# Design review of a minibinder against ribosomal protein bL9

The target is bL9, a protein of the large subunit of the bacterial ribosome.

Target sequence: MDIVLTKDITPLGKKGDRKSVKNGYFRNFLAPRGLAVRLTPKLLDQINQQRQRIEKRRADMVEKAHEYKEQIEKITLTFERKTTSKDKLYAAITEKQIQEELEKKLKVEMDKEMVRLQVPIKTLGDHEAVIHLTESVSATVKIKVKAL

The site has a hydrophobic surface formed by target residues Ile9, Pro11, Leu12 and Leu35 in loops, Val21 on a strand, and the helical Tyr25 and Phe29. Its polar groups include Lys22, Asn28 and Arg33. The starting binder has 93 residues and meets this site with helix 3, helix 4 and the loop between them.

Starting sequence: LLEEIREARRRRKSPLARFFLRALEEYLEEGGDLEFMIRKAAEFHFEFEDDDPEDFDFYMDLFAEIAQKMEEGASEEEIREKFREMLREIESQ

Structure prediction before any mutation:
């Protein structure tokens, strides 16, 4: 029986792994505890559609990496935040927040963890983030943090 | 209870029975939790997935019963009582 793990199970596998297991193991142990789901034709189609979307997005990024680099390097992302002091933020601006704003500006969906901060953004003023578009193409986006 | 389980394991020739009883011994010797039982059930499946379905399912049901007791928040004494019941079931086979 083919299944997909919904949690890490040592030594069986990690969350999201497709495994072939004995029917009794799935029915009696895994399924009742929500540790796995049966790999149905419908679930397989959903997994394949997700994979195809990711592959298309990566291929588009490879094809257009230099165009995106030029667009990104013209963008300034602006954040407005409350401060604990004149210059210090209550919470650092995260790589996820930067990526979400960049995706809005470019109208493109990006892979996770493309954004890299060299130094955490904890203060007002001007900052930069590096966007890893491909293994060989990176862009620098300008970030401006203003007080509310 | 630990000595009773050890004696039962020494008497059993079935590799499936011996594996299950050894898992109970380890629980009693070192302590355990739900993660311990999940791991032991996965190891059992890996070792015996090609064995007789009825024998495999019998012991897999025992792992599931222990795991359910742990999920319900059963006390250590309730778990030990469950082990005693299982020992009687195994020896009545």
């Amino acid at each position: 029986m083919d299944i997909v793990l919904t949690k890490d199970i040592t030594p069986l596998g990690k969350k999201g792994d497709r495994k072939s297991v004995k029917n009794g193991y799935f029915r009696n142990f895994l399924a009742p505890r929500g540790l796995a789901v049966r790999l149905t034709p419908k679930l397989l189609d959903q997994i394949n559609q997700q994979r195809q979307r990711i592959e298309k997005r990566r291929a588009d990024m490879v094809e257009k990496a230099h165009e995106y680099k030029e667009q990104i390097e013209k963008i300034t992302l602006t954040f407005e935040r409350k401060t604990t002091s004149k210059d210090k933020l209550y919470a650092a601006i995260t790589e996820k927040q930067i990526q979400e704003e960049l995706e809005k500006k470019l109208k493109v969906e990006m892979d996770k963890e493309m954004v890299r901060l060299q130094v955490p953004i904890k203060t007002l003023g001007d900052h930069e983030a590096v966007i890893h578009l491909t293994e060989s193409v990176s862009a620098t986006v300008k970030i401006k943090v203003k007080a509310l | 209870l630990l000595e009773e389980i050890r004696e039962a394991r020494r008497r059993r020739k079935s590799p499936l029975a011996r594996f299950f009883l050894r898992a109970l011994e380890e629980y009693l010797e070192e302590g355990g939790d739900l993660e311990f039982m999940i791991r032991k059930a996965a190891e059992f499946h890996f070792e015996f997935e090609d064995d007789d379905p009825e024998d495999f399912d019998f012991y897999m049901d025992l792992f599931a019963e222990i795991a359910q007791k742990m999920e319900e928040g059963a006390s250590e004494e309730e778990i030990r009582e469950k082990f005693r019941e299982m020992l009687r079931e195994i020896e009545s086979q």

All structures and binding effects described here are inferred by computation, not observed in experiments. Each mutant is compared with the parent sequence, meaning the best design up to that point.

Mutant 1. A64W replaces a helix 4 alanine whose backbone hydrogen-bonds to target Arg33. If this mutation is made, binding is predicted to be far poorer. No reliable model of the complex emerges, so the tryptophan's contacts are unknown. A plausible reason is that the helix lies too close to the target here to admit an indole ring. Ala64 stays.

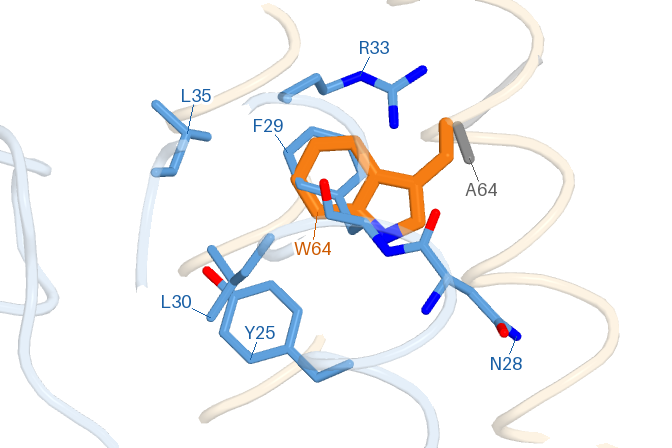
A64W is overlaid on the earlier design's pose near target Tyr25, Asn28, Phe29 and Arg33, with the old side chain gray, the new one orange and target residues blue. Dashes in these pictures mark polar contacts in a single prediction; the text follows the consensus of the predictions, so the two can differ.

Mutant 2. M60L alters a helix 4 methionine that rests against target Tyr25 and Phe29. Relative to the parent sequence, it is predicted to strongly disfavor complex formation. The binder can no longer be placed with confidence. Leucine is also hydrophobic, but it is shorter and branched, and may be unable to follow the two rings as flexible methionine does. Met60 is retained.

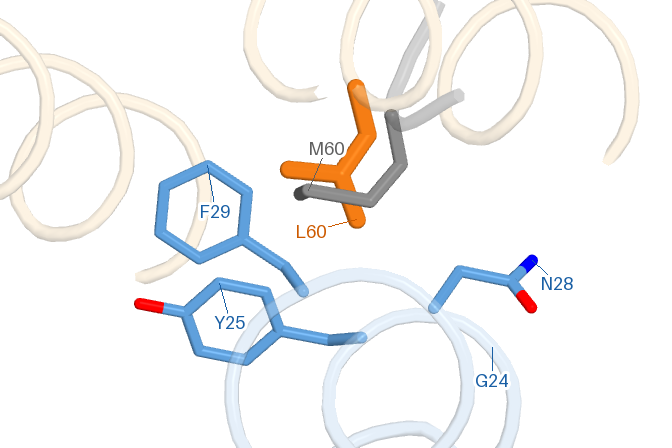
M60L is shown with target Gly24, Tyr25, Asn28 and Phe29.

Mutant 3. R39Y changes a helix 3 arginine that only grazes target Thr10 and Pro11. With R39Y, the modelled binder appears to bind much less tightly. Its bound arrangement is uncertain, and the arginine's marginal contacts do not explain so large an effect. The mutation is dropped.

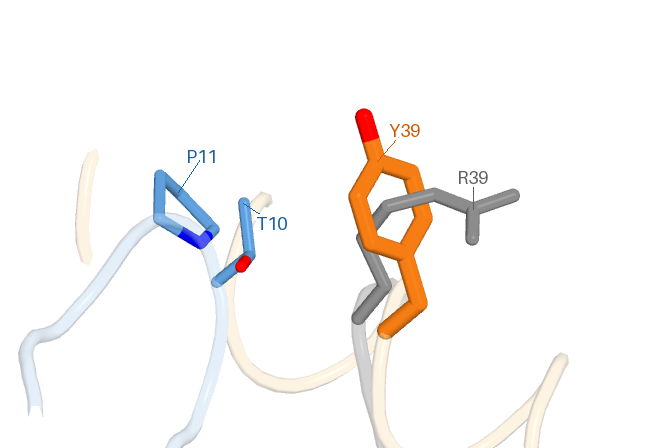
R39Y is shown beside target Thr10 and Pro11.

Mutant 4. D51A removes a carboxylate from the binder's loop, at a residue whose backbone hydrogen-bonds to target Lys22. The D51A variant is expected to gain affinity for the target. Alanine keeps the same backbone bond and adds no contact, so the contacts do not account for the gain. Perhaps the loop settles more easily without a charged group that needs to stay hydrated. D51A enters the parent sequence.

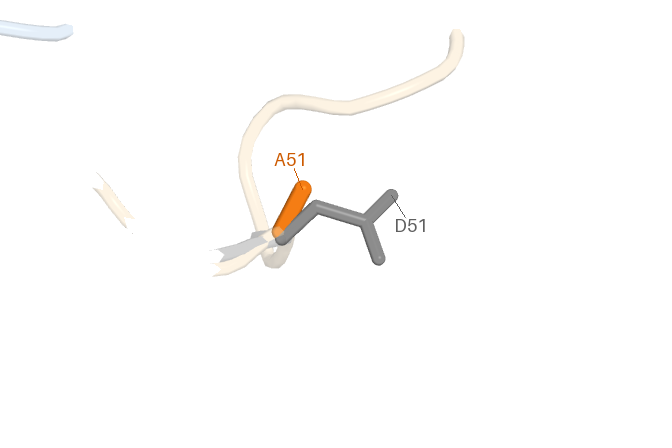
D51A is shown with no target residue close enough to be drawn.

Mutant 5. F56W+F63M changes two helix 4 phenylalanines: Phe56 lies against target Lys22 and Tyr25, and Phe63 against target Phe29. Here the prediction is that binding is sharply down. There is no dependable complex to inspect. Tryptophan may be too large for the first position, or methionine may lose a useful ring-to-ring contact at the second, but the effects cannot be separated. Both phenylalanines stay.

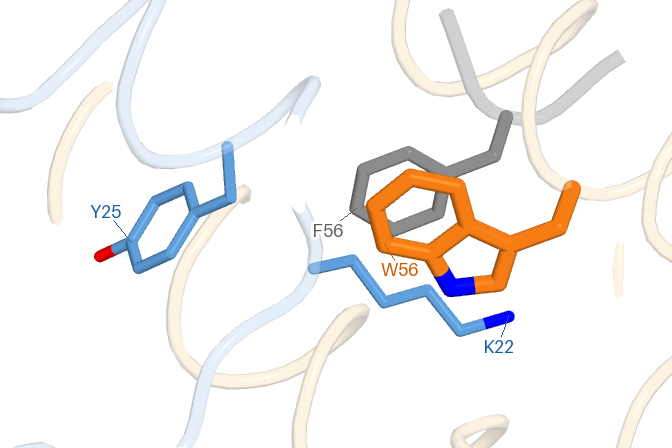
F56W is shown with target Lys22 and Tyr25.

Mutant 6. H45Q replaces a helix 3 histidine that contacts target Val21, Lys22 and Tyr25 and hydrogen-bonds to the Lys22 backbone. If H45Q is made, binding is expected to be comparable. Glutamine gives up the packing against Lys22 but preserves the other two contacts and the hydrogen bond. Its amide probably stands in for a histidine ring nitrogen at a similar reach. The parent sequence is unchanged.

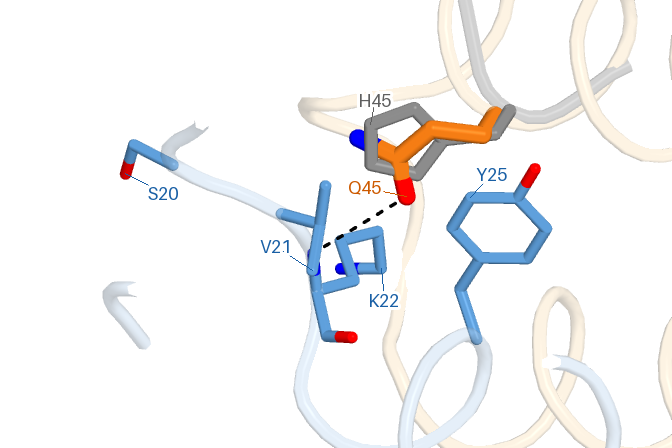
H45Q is shown with target Ser20, Val21, Lys22 and Tyr25.

Mutant 7. A41S+A42F alters neighboring alanines in helix 3. Ala41 sits against target Phe29, while Ala42 lightly brushes target Ile9, Thr10, Pro11, Leu12 and Tyr25. Relative to the parent sequence, the pair is computed to greatly disfavor complex formation. No clear binding mode remains. Serine may bring a hydroxyl into a nonpolar contact, and phenylalanine may overfill a narrow space. Either could be responsible, and neither is kept.

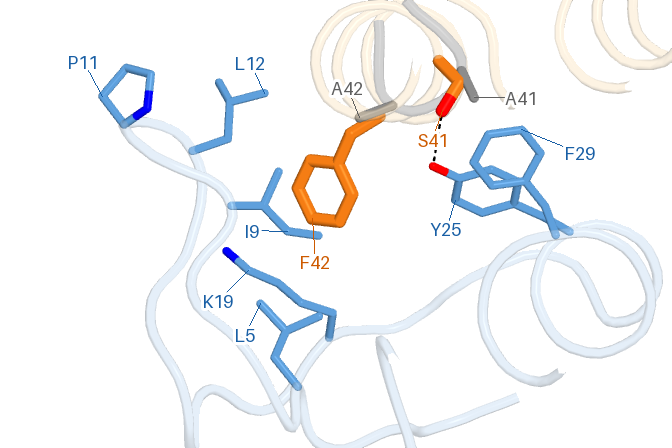
A41S+A42F is shown among target residues including Ile9, Pro11, Leu12, Tyr25 and Phe29.

Mutant 8. H45D puts an acid in place of the histidine that meets target Val21, Lys22 and Tyr25 and bonds to the Lys22 backbone. With H45D, the binder is predicted to bind far less tightly. Its position on the target becomes doubtful. Since glutamine is tolerated, loss of the ring is an unlikely cause. Aspartate may instead be too short for the hydrogen bond, and its charge costly to bury. It is not adopted.

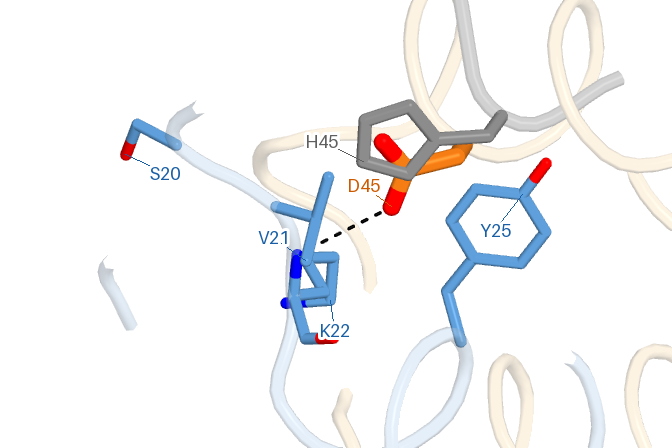
H45D is shown with target Ser20, Val21, Lys22 and Tyr25.

Mutant 9. H45Q+P53D again replaces the histidine facing target Val21, Lys22 and Tyr25, along with a proline early in helix 4 that just reaches Lys22. This variant is predicted to gain affinity. Gln45 contacts Val21 and Tyr25 and bonds to the Lys22 backbone, while Asp53 forms a salt bridge with that lysine. Because H45Q alone is neutral, the new charge pair is the likely source of the gain, although P53D is not tested by itself. Both mutations join D51A in the parent sequence.

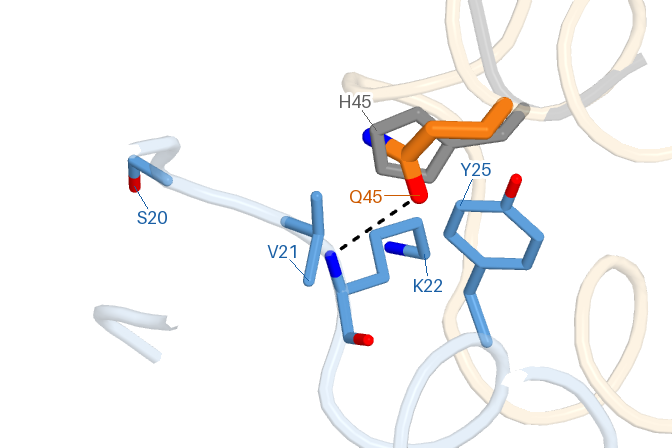
H45Q, one mutation of the pair, is shown near target Ser20, Val21, Lys22 and Tyr25.

Mutant 10. A42E+F56Y changes the helix 3 alanine that skims target Ile9 through Leu12 and Tyr25, and the helix 4 phenylalanine lying against target Lys22 and Tyr25. The computed call is that binding is steeply down. The model offers no trustworthy new contacts. Glutamate may force bulk and charge against a mostly nonpolar patch, or the tyrosine hydroxyl may lack room or a partner. The cause is unresolved, and both are discarded.

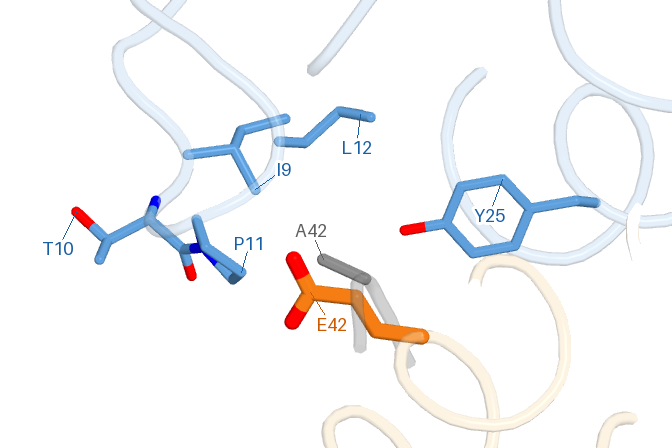
A42E is shown with target Ile9, Thr10, Pro11, Leu12 and Tyr25.

Mutant 11. E49S+I90V shortens two binder side chains. Glu49, in the loop, has only a glancing contact with target Lys22 in the parent sequence, and Ile90, in helix 5, has no persistent target contact. If both mutations are made, predicted binding is about the same. Ser49 still just grazes Lys22, and Val90 stays out of the interface. The glutamate's charge seems to contribute little despite the nearby lysine. Neither mutation is carried forward.

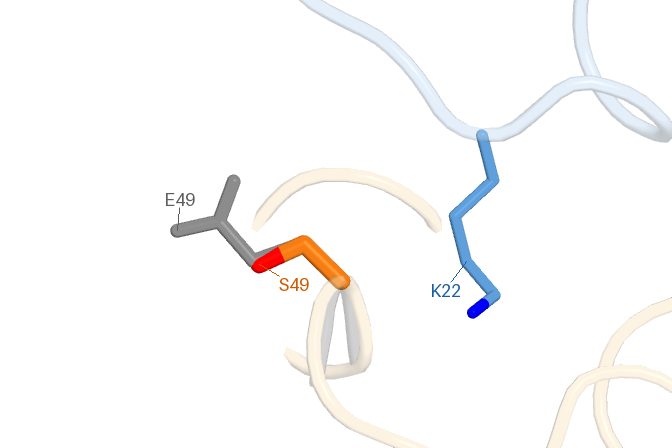
E49S is shown beside target Lys22.

Mutant 12. L87V changes a helix 5 leucine that makes no lasting contact with the target. Relative to the parent sequence, it is predicted to leave complex formation essentially unaffected. Valine does not engage the target either, and the fold presumably absorbs the smaller side chain without disturbing the binding face. Leu87 remains.

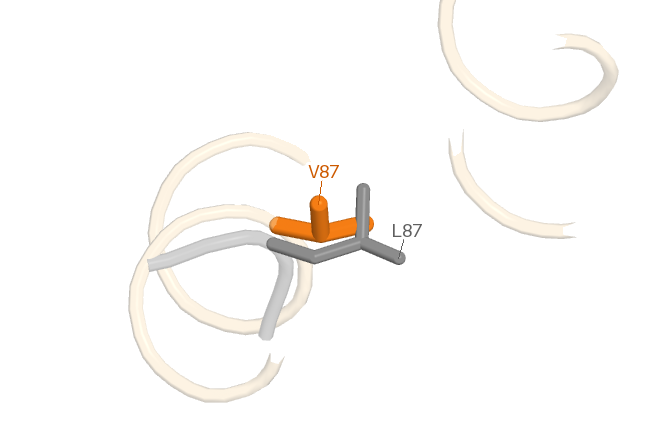
L87V is shown with no target residue near enough to appear.

Mutant 13. Q68G removes a helix 4 side chain that lightly touches target Arg33. With Q68G, the modelled binder appears to bind about as tightly. Glycine retains a marginal contact with Arg33, which suggests that the glutamine side chain adds little. Glycine often destabilizes helices, but no such cost is evident in this prediction. The parent sequence keeps Gln68.

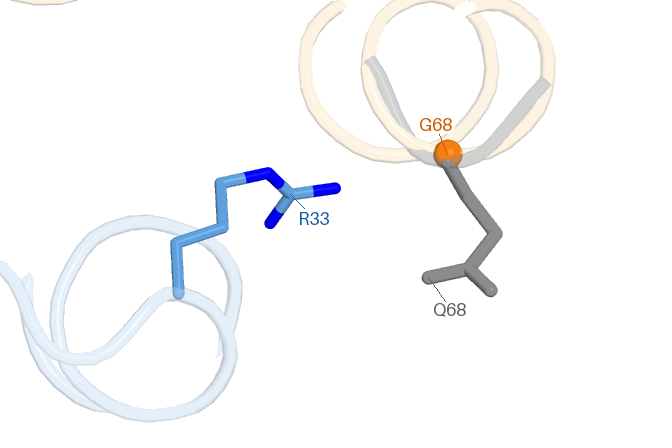
Q68G is shown beside target Arg33.

Mutant 14. F46L replaces a helix 3 phenylalanine that has no consistent contact with the target. The F46L variant is expected to gain affinity. Leu46 now nestles against target Pro11 and Leu12. The smaller, branched side chain probably fits this loop in a way the flat ring does not, extending the hydrophobic interface. F46L is added to the parent sequence.

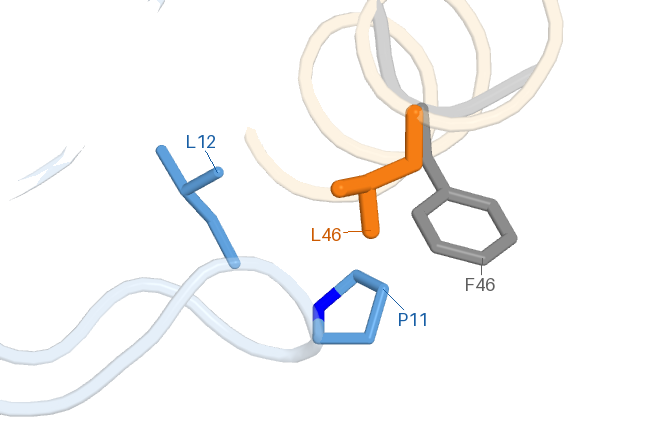
F46L is shown with target Pro11 and Leu12.

Mutant 15. M37F+F63K alters two binder residues near target Phe29: Met37 in helix 3 only brushes it, whereas Phe63 in helix 4 presses against it. Here the prediction is that binding is far down. No convincing complex results. Lysine would trade an aromatic contact for a charge beside a hydrophobic ring, and Phe37 could crowd its neighbors. Both mutants lacking Phe63 fare badly, but each carries a second mutation, so its role remains an inference. The pair is dropped.

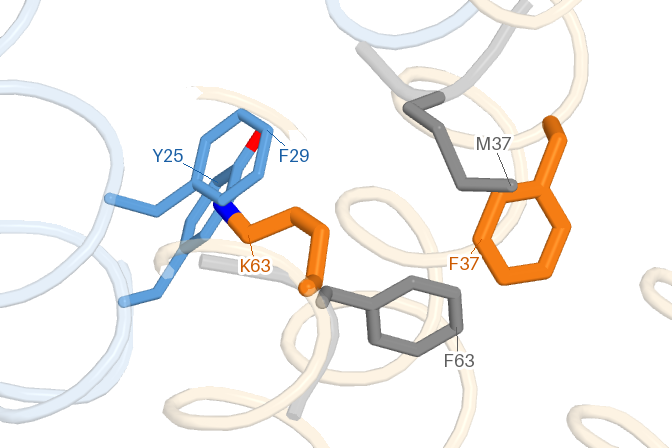
M37F+F63K is overlaid on the earlier design's pose with target Tyr25 and Phe29.

Mutant 16. A42F, now alone, enlarges the helix 3 alanine in light contact with target Ile9 through Leu12 and Tyr25. If A42F is made, binding is predicted to be much poorer. The binder finds no well-defined place on the target. This mutation is therefore enough to explain the result of A41S+A42F, leaving the serine's effect unknown. Light contact with many neighbors probably marks a tight space, which also fits the mutant containing A42E. Ala42 stays.

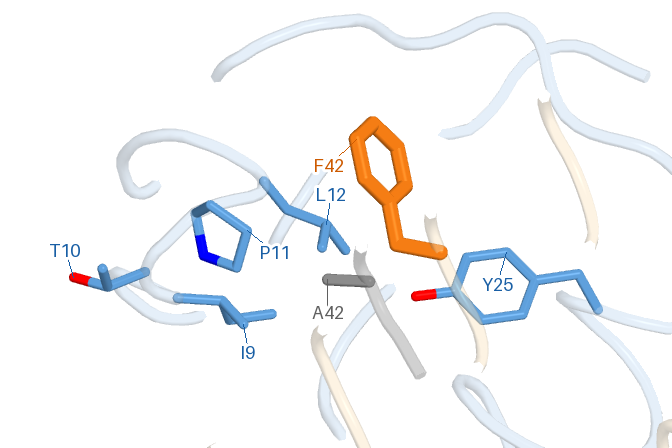
A42F is shown with target Ile9, Thr10, Pro11, Leu12 and Tyr25.

The best design overall is H45Q+F46L+D51A+P53D. It is predicted to bind far better than the starting binder, and its interface is modelled with confidence.

Final sequence: LLEEIREARRRRKSPLARFFLRALEEYLEEGGDLEFMIRKAAEFQLEFEDADDEDFDFYMDLFAEIAQKMEEGASEEEIREKFREMLREIESQ

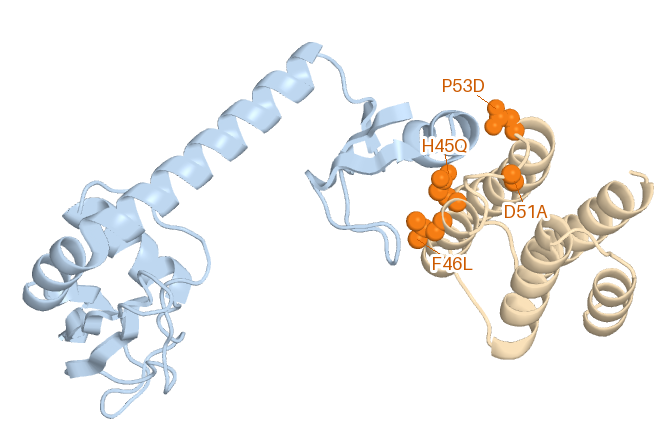
The final complex shows the target in pale blue and the binder in pale orange, with side chains that differ from the start as orange spheres.

The predictions favor a closely fitted hydrophobic face around target Tyr25 and Phe29, supplied by binder Ile38, Ala41, Phe56, Met60, Phe63 and Ala67. Methionine is preferred to leucine at position 60, and leucine to phenylalanine at 46, where it joins binder Glu43 against target Pro11. Ala41, Phe56 and Phe63 are prudent to keep, although they are changed only in double mutants.

Around target Lys22, the predictions favor alanine at binder position 51, aspartate at 53 for a salt bridge, and glutamine or histidine at 45 to reach the target backbone. Binder Asp61 hydrogen-bonds to target Asn28 and binder Glu71 pairs with target Arg33, though neither is varied. The substitutions tried at binder positions 49, 68, 87 and 90 make little difference. The changes to avoid, on these predictions, are bulky side chains in place of Ala42 or Ala64, aspartate at 45, leucine at 60 and tyrosine at 39.